The target was the RCK C-terminal domain of the uncharacterized transporter STH2172 from Symbiobacterium thermophilum.

Target sequence: EVQADLDRSEVDMREVFVSNPEVAGRTLRELNLPNRFGAVVSRVWRGDLQLLPYADMPLELGDRVRVLSRRERQQEVAAYLGDS

Starting nanobody binder, numbered sequentially: EVQLVESGGGLVQPGGSLTLSCAASGFTVSSYLMAWYRQAPGKKRELVAYINLIGFTDYMDSVKGRFTISRDNAKNSVYLQMNSLRAEDTAVYYCAKLKTESYYIEREEYLYWGQGTLVTVSS

The two are predicted to dock like this:
């Protein structure tokens, strides 16, 4: 286990299912999470597959994503992706 | 002009360590996603590790725990520390710079490339 926090100790990670139909089908570039929330998708799982989060990868309903952001922004990002 | 000059490759025994360096000029390394790729003989070039402009790092599964990407802004350089080297790590290693300020890795056509440095892991 060697995944470390980014350059800042206040950055956190959360795994979120993509359940918002408005998000599904949009690419990571189109969703623009870094500029909207200061957040980055660091992992994507689709079923049993771990996918590299390329900028032009569309998220799909049912994807599980790991999101990095400041701790105080995590709930906003999760809600945007559809996690209640 | 954008230049990426890799160094630090060489012959090393299994279990050994090497540090690869990528000296960059023509841009500021901390403003772009920087990556290491490698290409073994007869294989496609593959992403090894990257560090993006906010400092997030990621690694291919087979090197996780053994390799560490880092950057030094004062020297405008990116490094790949490689520990516990194995024969399958033998490859030419390339430093790459994303052409745009994207936070995510892009397809290879969106990358600038260095010339590569050879790492050979052999007894």
């Amino acid at each position: 286990e060697v995944q470390a926090d980014l350059d800042r100790s206040e950055v956190d990670m959360r795994e979120v299912f993509v359940s918002n139909p408005e998000v599904a089908g949009r690419t990571l570039r189109e969703l623009n999470l870094p500029n909207r929330f200061g957040a980055v998708v660091s992992r994507v799982w689709r079923g049993d597959l771990q996918l590299l989060p390329y900028a032009d990868m569309p998220l799909e309903l049912g994807d599980r994503v790991r999101v990095l952001s400041r701790r105080e922004r995590q709930q906003e990002v999760a809600a945007y992706l559809g996690d209640s | 002009e954008v230049q990426l000059v890799e160094s630090g490759g060489g012959l090393v025994q299994p279990g050994g360590s090497l540090t690869l360096s990528c000296a960059a000029s023509g841009f500021t390394v901390s403003s772009y996603l920087m990556a290491w790729y490698r290409q073994a003989p007869g294989k496609k070039r593959e992403l090894v590790a990257y560090i993006n402009l906010i400092g997030f790092t990621d690694y291919m599964d087979s090197v996780k725990g053994r390799f560490t990407i880092s950057r030094d802004n004062a020297k405008n350089s990116v490094y790949l520390q490689m520990n516990s080297l194995r024969a399958e790590d033998t490859a030419v290693y390339y430093c790459a710079k994303l052409k745009t300020e994207s936070y995510y890795i892009e397809r290879e056509e969106y990358l600038y490339w260095g010339q590569g440095t050879l790492v050979t892991v052999s007894s």

All structures and binding outcomes described here came from computation rather than experiment.

## Step 1: positions 56 and 107

Predicted binding improved after F to H at position 56 (CDR2) and R to K at position 107 (CDR3). H56 kept target S42 but lost L68, while K107 preserved the salt bridge to target D56. These contacts did not explain the gain. Both substitutions entered the working design.

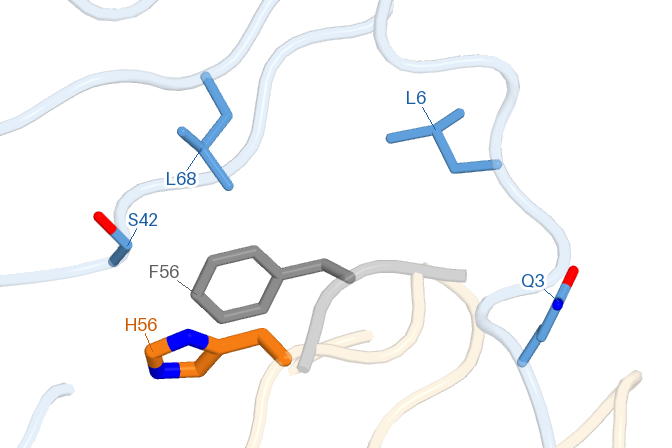
F to H at position 56, with the old side chain gray, the new one orange, and target Q3, L6, S42 and L68 blue. Each close-up shows one of several predicted models, with close polar atoms joined by dashes; the description keeps to bonds found in a majority of the models.

## Step 2: positions 98 and 107

With L to S at position 98 and K to R at position 107, both in CDR3, binding was expected to increase greatly. Neither residue at 98 made steady target contact. Arginine kept the salt bridge and added packing against target Y54 and D56, plausibly through its broad guanidinium group, although its contribution was not isolated. Both were kept.

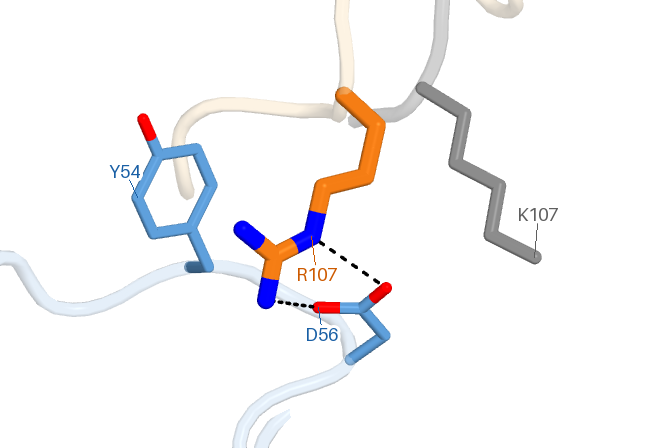
K to R at position 107, with target Y54 and D56.

## Step 3: positions 52 and 107

Affinity with N to I at position 52 (CDR2) and R to L at position 107 was estimated to be lower than the working design's. I52 packed better against target V40, but uncharged L107 could not pair with target D56, and binder E106 lost its bridge to target R29. The lost charge pairs probably outweighed the packing. Neither substitution was kept.

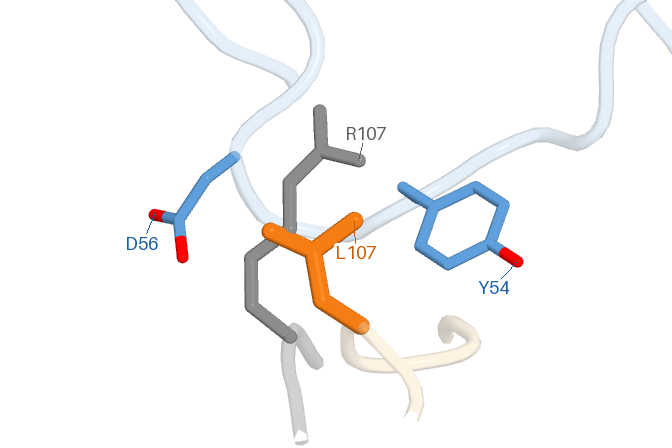
R to L at position 107, with target Y54 and D56.

## Step 4: positions 56 and 107

The binder was modified by H to F at position 56 and R to P at position 107, and its predicted affinity fell. Either ring at 56 now lay against target S42 and L68. Proline only grazed target R29 and D56, and the binder shifted, suggesting that the lost salt bridge mattered. The pair was discarded.

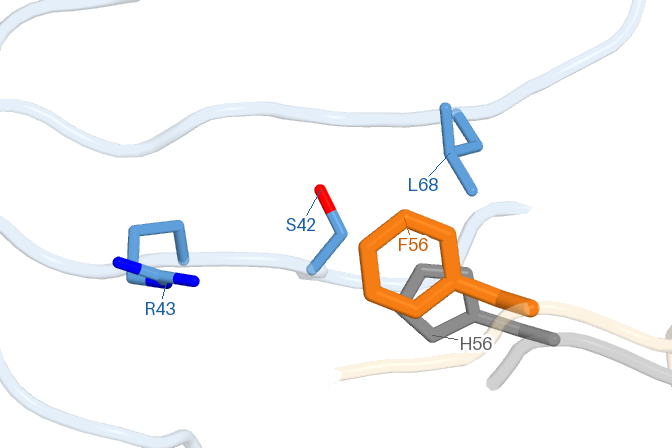
H to F at position 56, with target S42, R43 and L68.

## Step 5: position 105

The prediction for I to M at position 105 (CDR3) was a slight gain. Methionine retained packing on target Y54 and the backbone hydrogen bond with A55, and added one with P53. Binder Y104 also gained contact with target Y54. An unbranched side chain may have let the backbones fit more closely. M105 was carried forward.

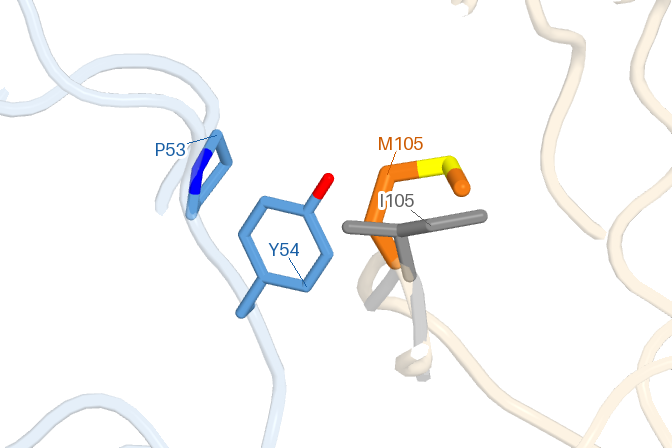
I to M at position 105, with target P53 and Y54.

## Step 6: positions 103 and 105

Modelled binding deteriorated after Y to H at position 103 (CDR3) and M to I at position 105. H103 still met target P34 and V40, but the backbone bond to target P53 disappeared, as did binder Y104's packing on target P53 and Y54. Reversing step 5 probably contributed, though histidine may also have been costly. Neither was kept.

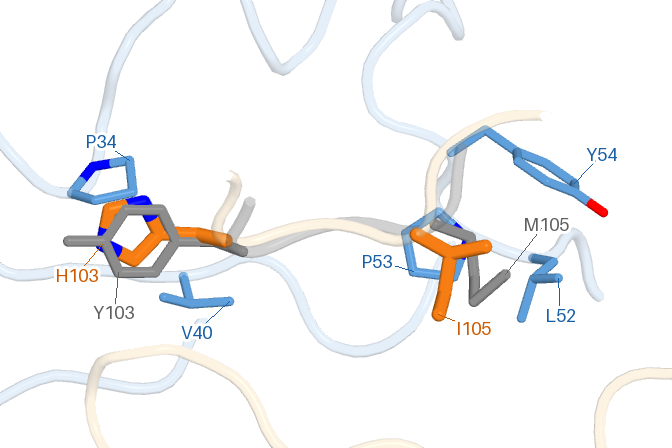
Y to H at position 103 and M to I at position 105, with target P34, V40, P53 and Y54.

## Step 7: position 104

With Y to L at position 104 (CDR3), binding was expected to decrease sharply. Tyrosine had nestled among target L28, V40, V41, P53, Y54 and A55 and hydrogen-bonded to the V41 backbone. The variant could not be placed reliably on the target, presumably because leucine lacks both the ring and the hydroxyl. Y104 stayed.

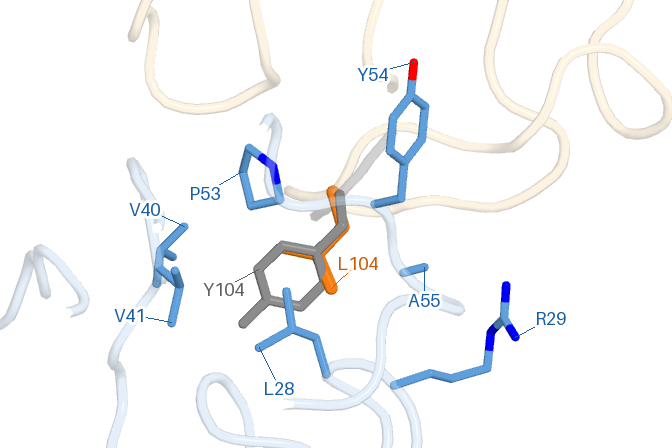
Y to L at position 104, with target L28, V40, V41, P53, Y54 and A55.

## Step 8: positions 51 and 103

Affinity with I to H at position 51 (CDR2) and Y to F at position 103 was estimated to be close to the working design's. Position 51 had no lasting target contact in either form. F103 kept target P34 and V40 and reached V2, suggesting that this tyrosine's hydroxyl was dispensable. The working design was unchanged.

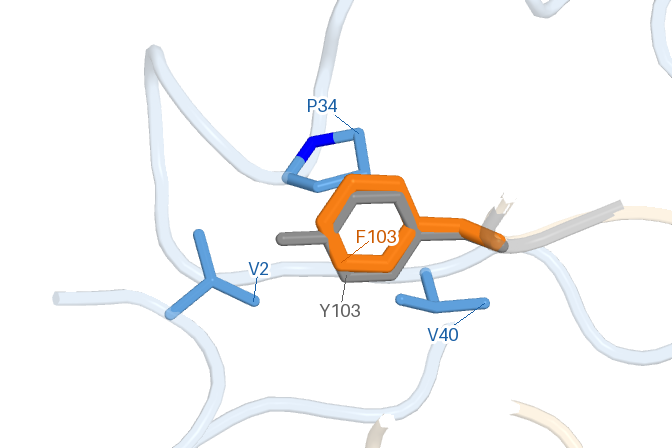
Y to F at position 103, with target V2, P34 and V40.

## Step 9: position 106

The binder received E to Y at position 106 (CDR3), and its computed affinity fell steeply. The salt bridge with target R29 gave way to packing on A55, and binder M105 lost its backbone bond to target P53. New contacts elsewhere, including a bridge from binder R71 to target D7, apparently could not compensate. E106 stayed.

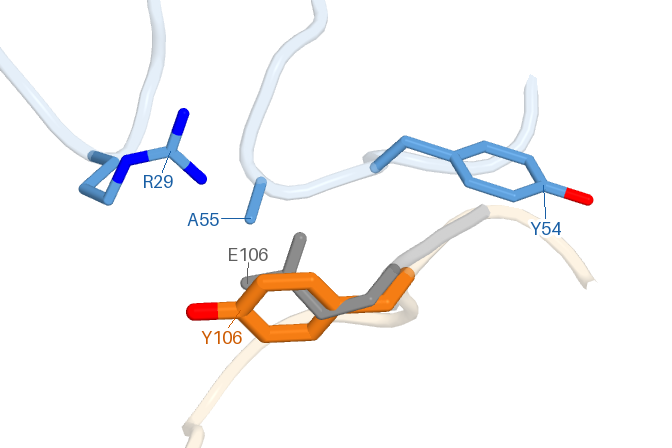
E to Y at position 106, with target R29, Y54 and A55.

## Step 10: positions 50 and 105

The prediction for Y to I at position 50 (CDR2) with M to F at position 105 was a loss. Position 50 gave up faint contact with target S42 and P53. F105 kept its backbone bonds and spread over target L52, P53 and Y54, but binder Y104 and R107 each lost some packing. The ring may have disturbed its neighbours, though the substitutions were not separated. Both were dropped.

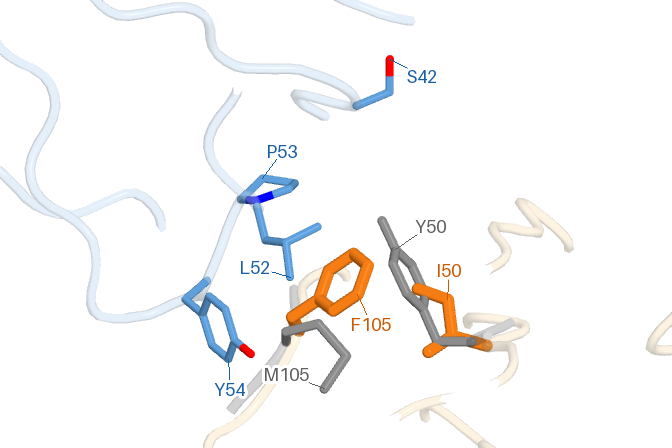
Y to I at position 50 and M to F at position 105, with target S42, L52, P53 and Y54.

## Step 11: position 56

Predicted binding deteriorated after H to G at position 56. Removing the side chain ended the packing on target S42 and L68, and nearby binder D58 lost its bridge to target R43. The ring may therefore have helped seat this part of CDR2. H56 stayed.

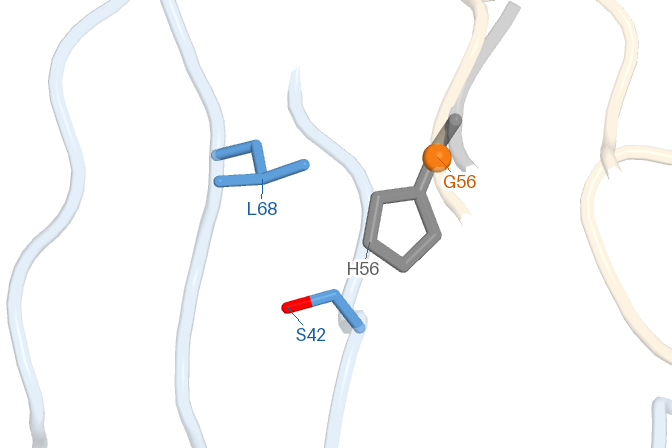
H to G at position 56, with target S42 and L68.

## Step 12: positions 53 and 105

With L to M at position 53 (CDR2) and M to P at position 105, binding was expected to decrease greatly. Position 53 went from no stable contact to brushing target V2. Proline, which has no amide hydrogen, kept the backbone bond with target A55 but lost that with P53. The binder moved, and its I54 and Y103 left target V40. Proline seemed the likelier cause, and neither was kept.

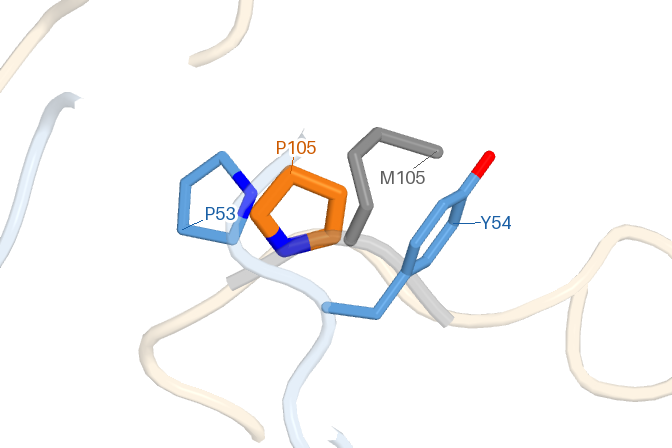
M to P at position 105, with target P53 and Y54.

## Step 13: positions 58 and 104

Affinity with D to W at position 58 (CDR2) and Y to V at position 104 was estimated to be far lower. No dependable binding arrangement emerged without the partner of target R43 and the tyrosine bonded to target V41. Given step 7, losing Y104 may have sufficed, leaving tryptophan's effect unknown. Both were discarded.

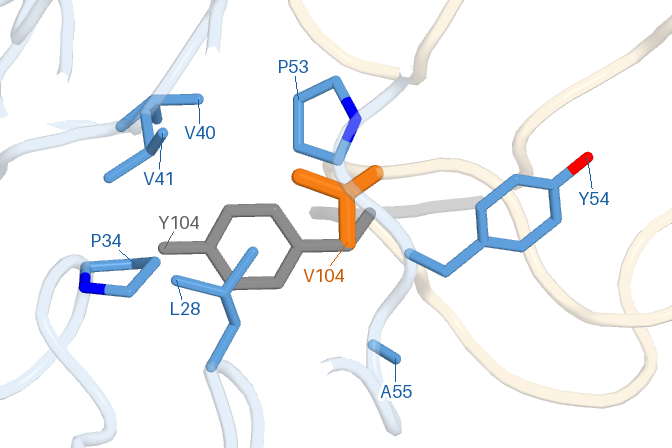
Y to V at position 104, with target L28, V40, V41, P53, Y54 and A55.

## Step 14: positions 54 and 107

The binder was altered by I to F at position 54 (CDR2) and R to P at position 107, and its modelled affinity fell sharply. F54 extended beyond target V40 to A4, L6, P34, G38 and A39. However, the bridge to target D56 and the backbone bond to P53 were lost, so broader packing apparently did not replace polar pairing. Neither was retained.

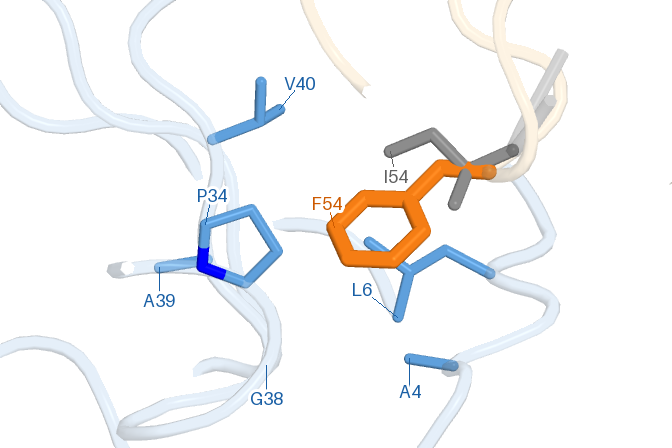
I to F at position 54, with target A4, L6, P34, G38, A39 and V40.

## Step 15: positions 56 and 58

The prediction for H to T at position 56 with D to E at position 58 was a loss. E58 preserved the bridge to target R43, whereas T56 left target S42 and only skimmed V40 and L68. As in step 11, the missing ring was a plausible cause. The pair was dropped.

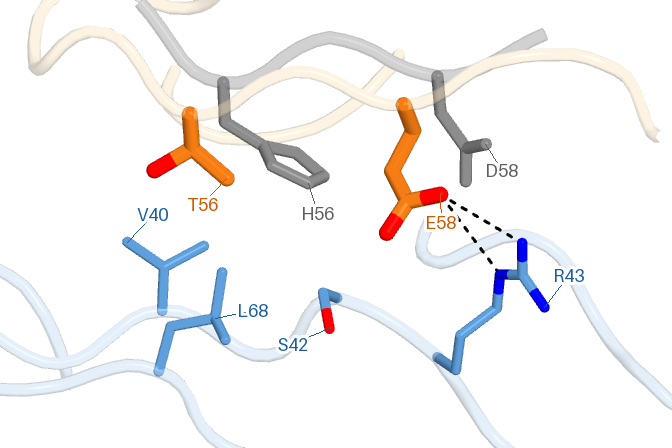
H to T at position 56 and D to E at position 58, with target V40, S42, R43 and L68.

## Step 16: positions 52 and 103

Predicted binding remained comparable after N to F at position 52 and Y to V at position 103. V103 still rested on target P34 and V40. The binder repositioned, with its F52 replacing its H56 against target S42, so gains and losses may have cancelled. Neither was adopted.

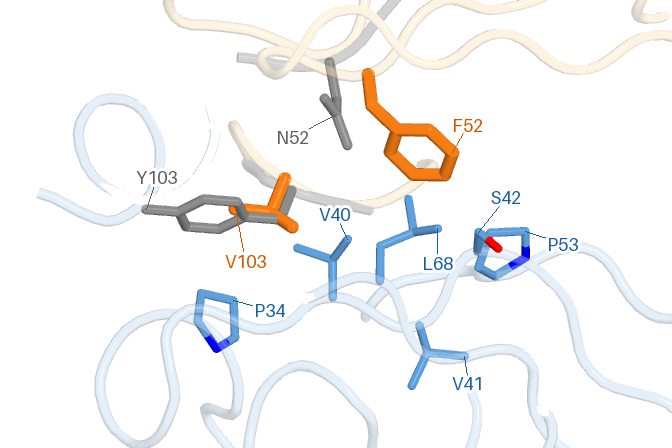
N to F at position 52 and Y to V at position 103, with target P34, V40, S42 and L68.

## Final design

The best design came from step 5 and was predicted to bind far better than the start, with a confidently modelled interface. It carried F to H at position 56, L to S at position 98 and I to M at position 105.

Final sequence: EVQLVESGGGLVQPGGSLTLSCAASGFTVSSYLMAWYRQAPGKKRELVAYINLIGHTDYMDSVKGRFTISRDNAKNSVYLQMNSLRAEDTAVYYCAKSKTESYYMEREEYLYWGQGTLVTVSS

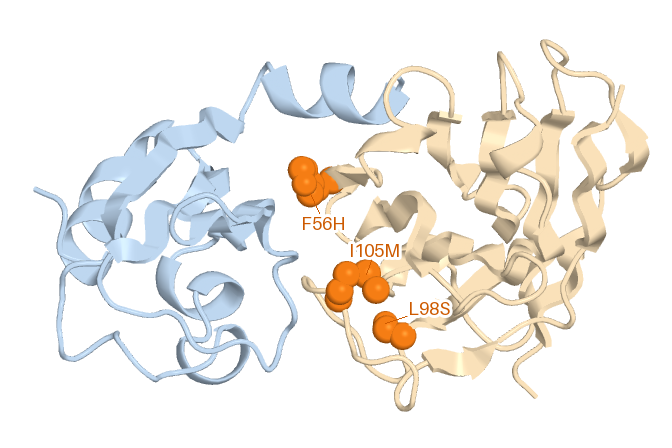
The final complex, with the target pale blue, the binder pale orange and side chains differing from the start as orange spheres.

The predictions favored an interface centred on CDR3. It needed tyrosine at 104, packed into a largely nonpolar site and bonded to the target V41 backbone, and a backbone at 105 able to pair with target P53 and A55, with methionine slightly preferred to isoleucine. Binder E106 and R107 supplied opposite charges for target R29 and D56. Position 103, against target P34 and V40, tolerated phenylalanine or valine in paired substitutions.

In CDR2, the favored designs placed a ring at 56 against target S42 and L68, and retained a hydrophobic residue at 54 on target V40 and an acid at 58 facing target R43. The predictions disfavored aliphatic residues at 104, small residues at 56, variants with proline at 105 or 107, and trading the CDR3 salt bridges for more packing.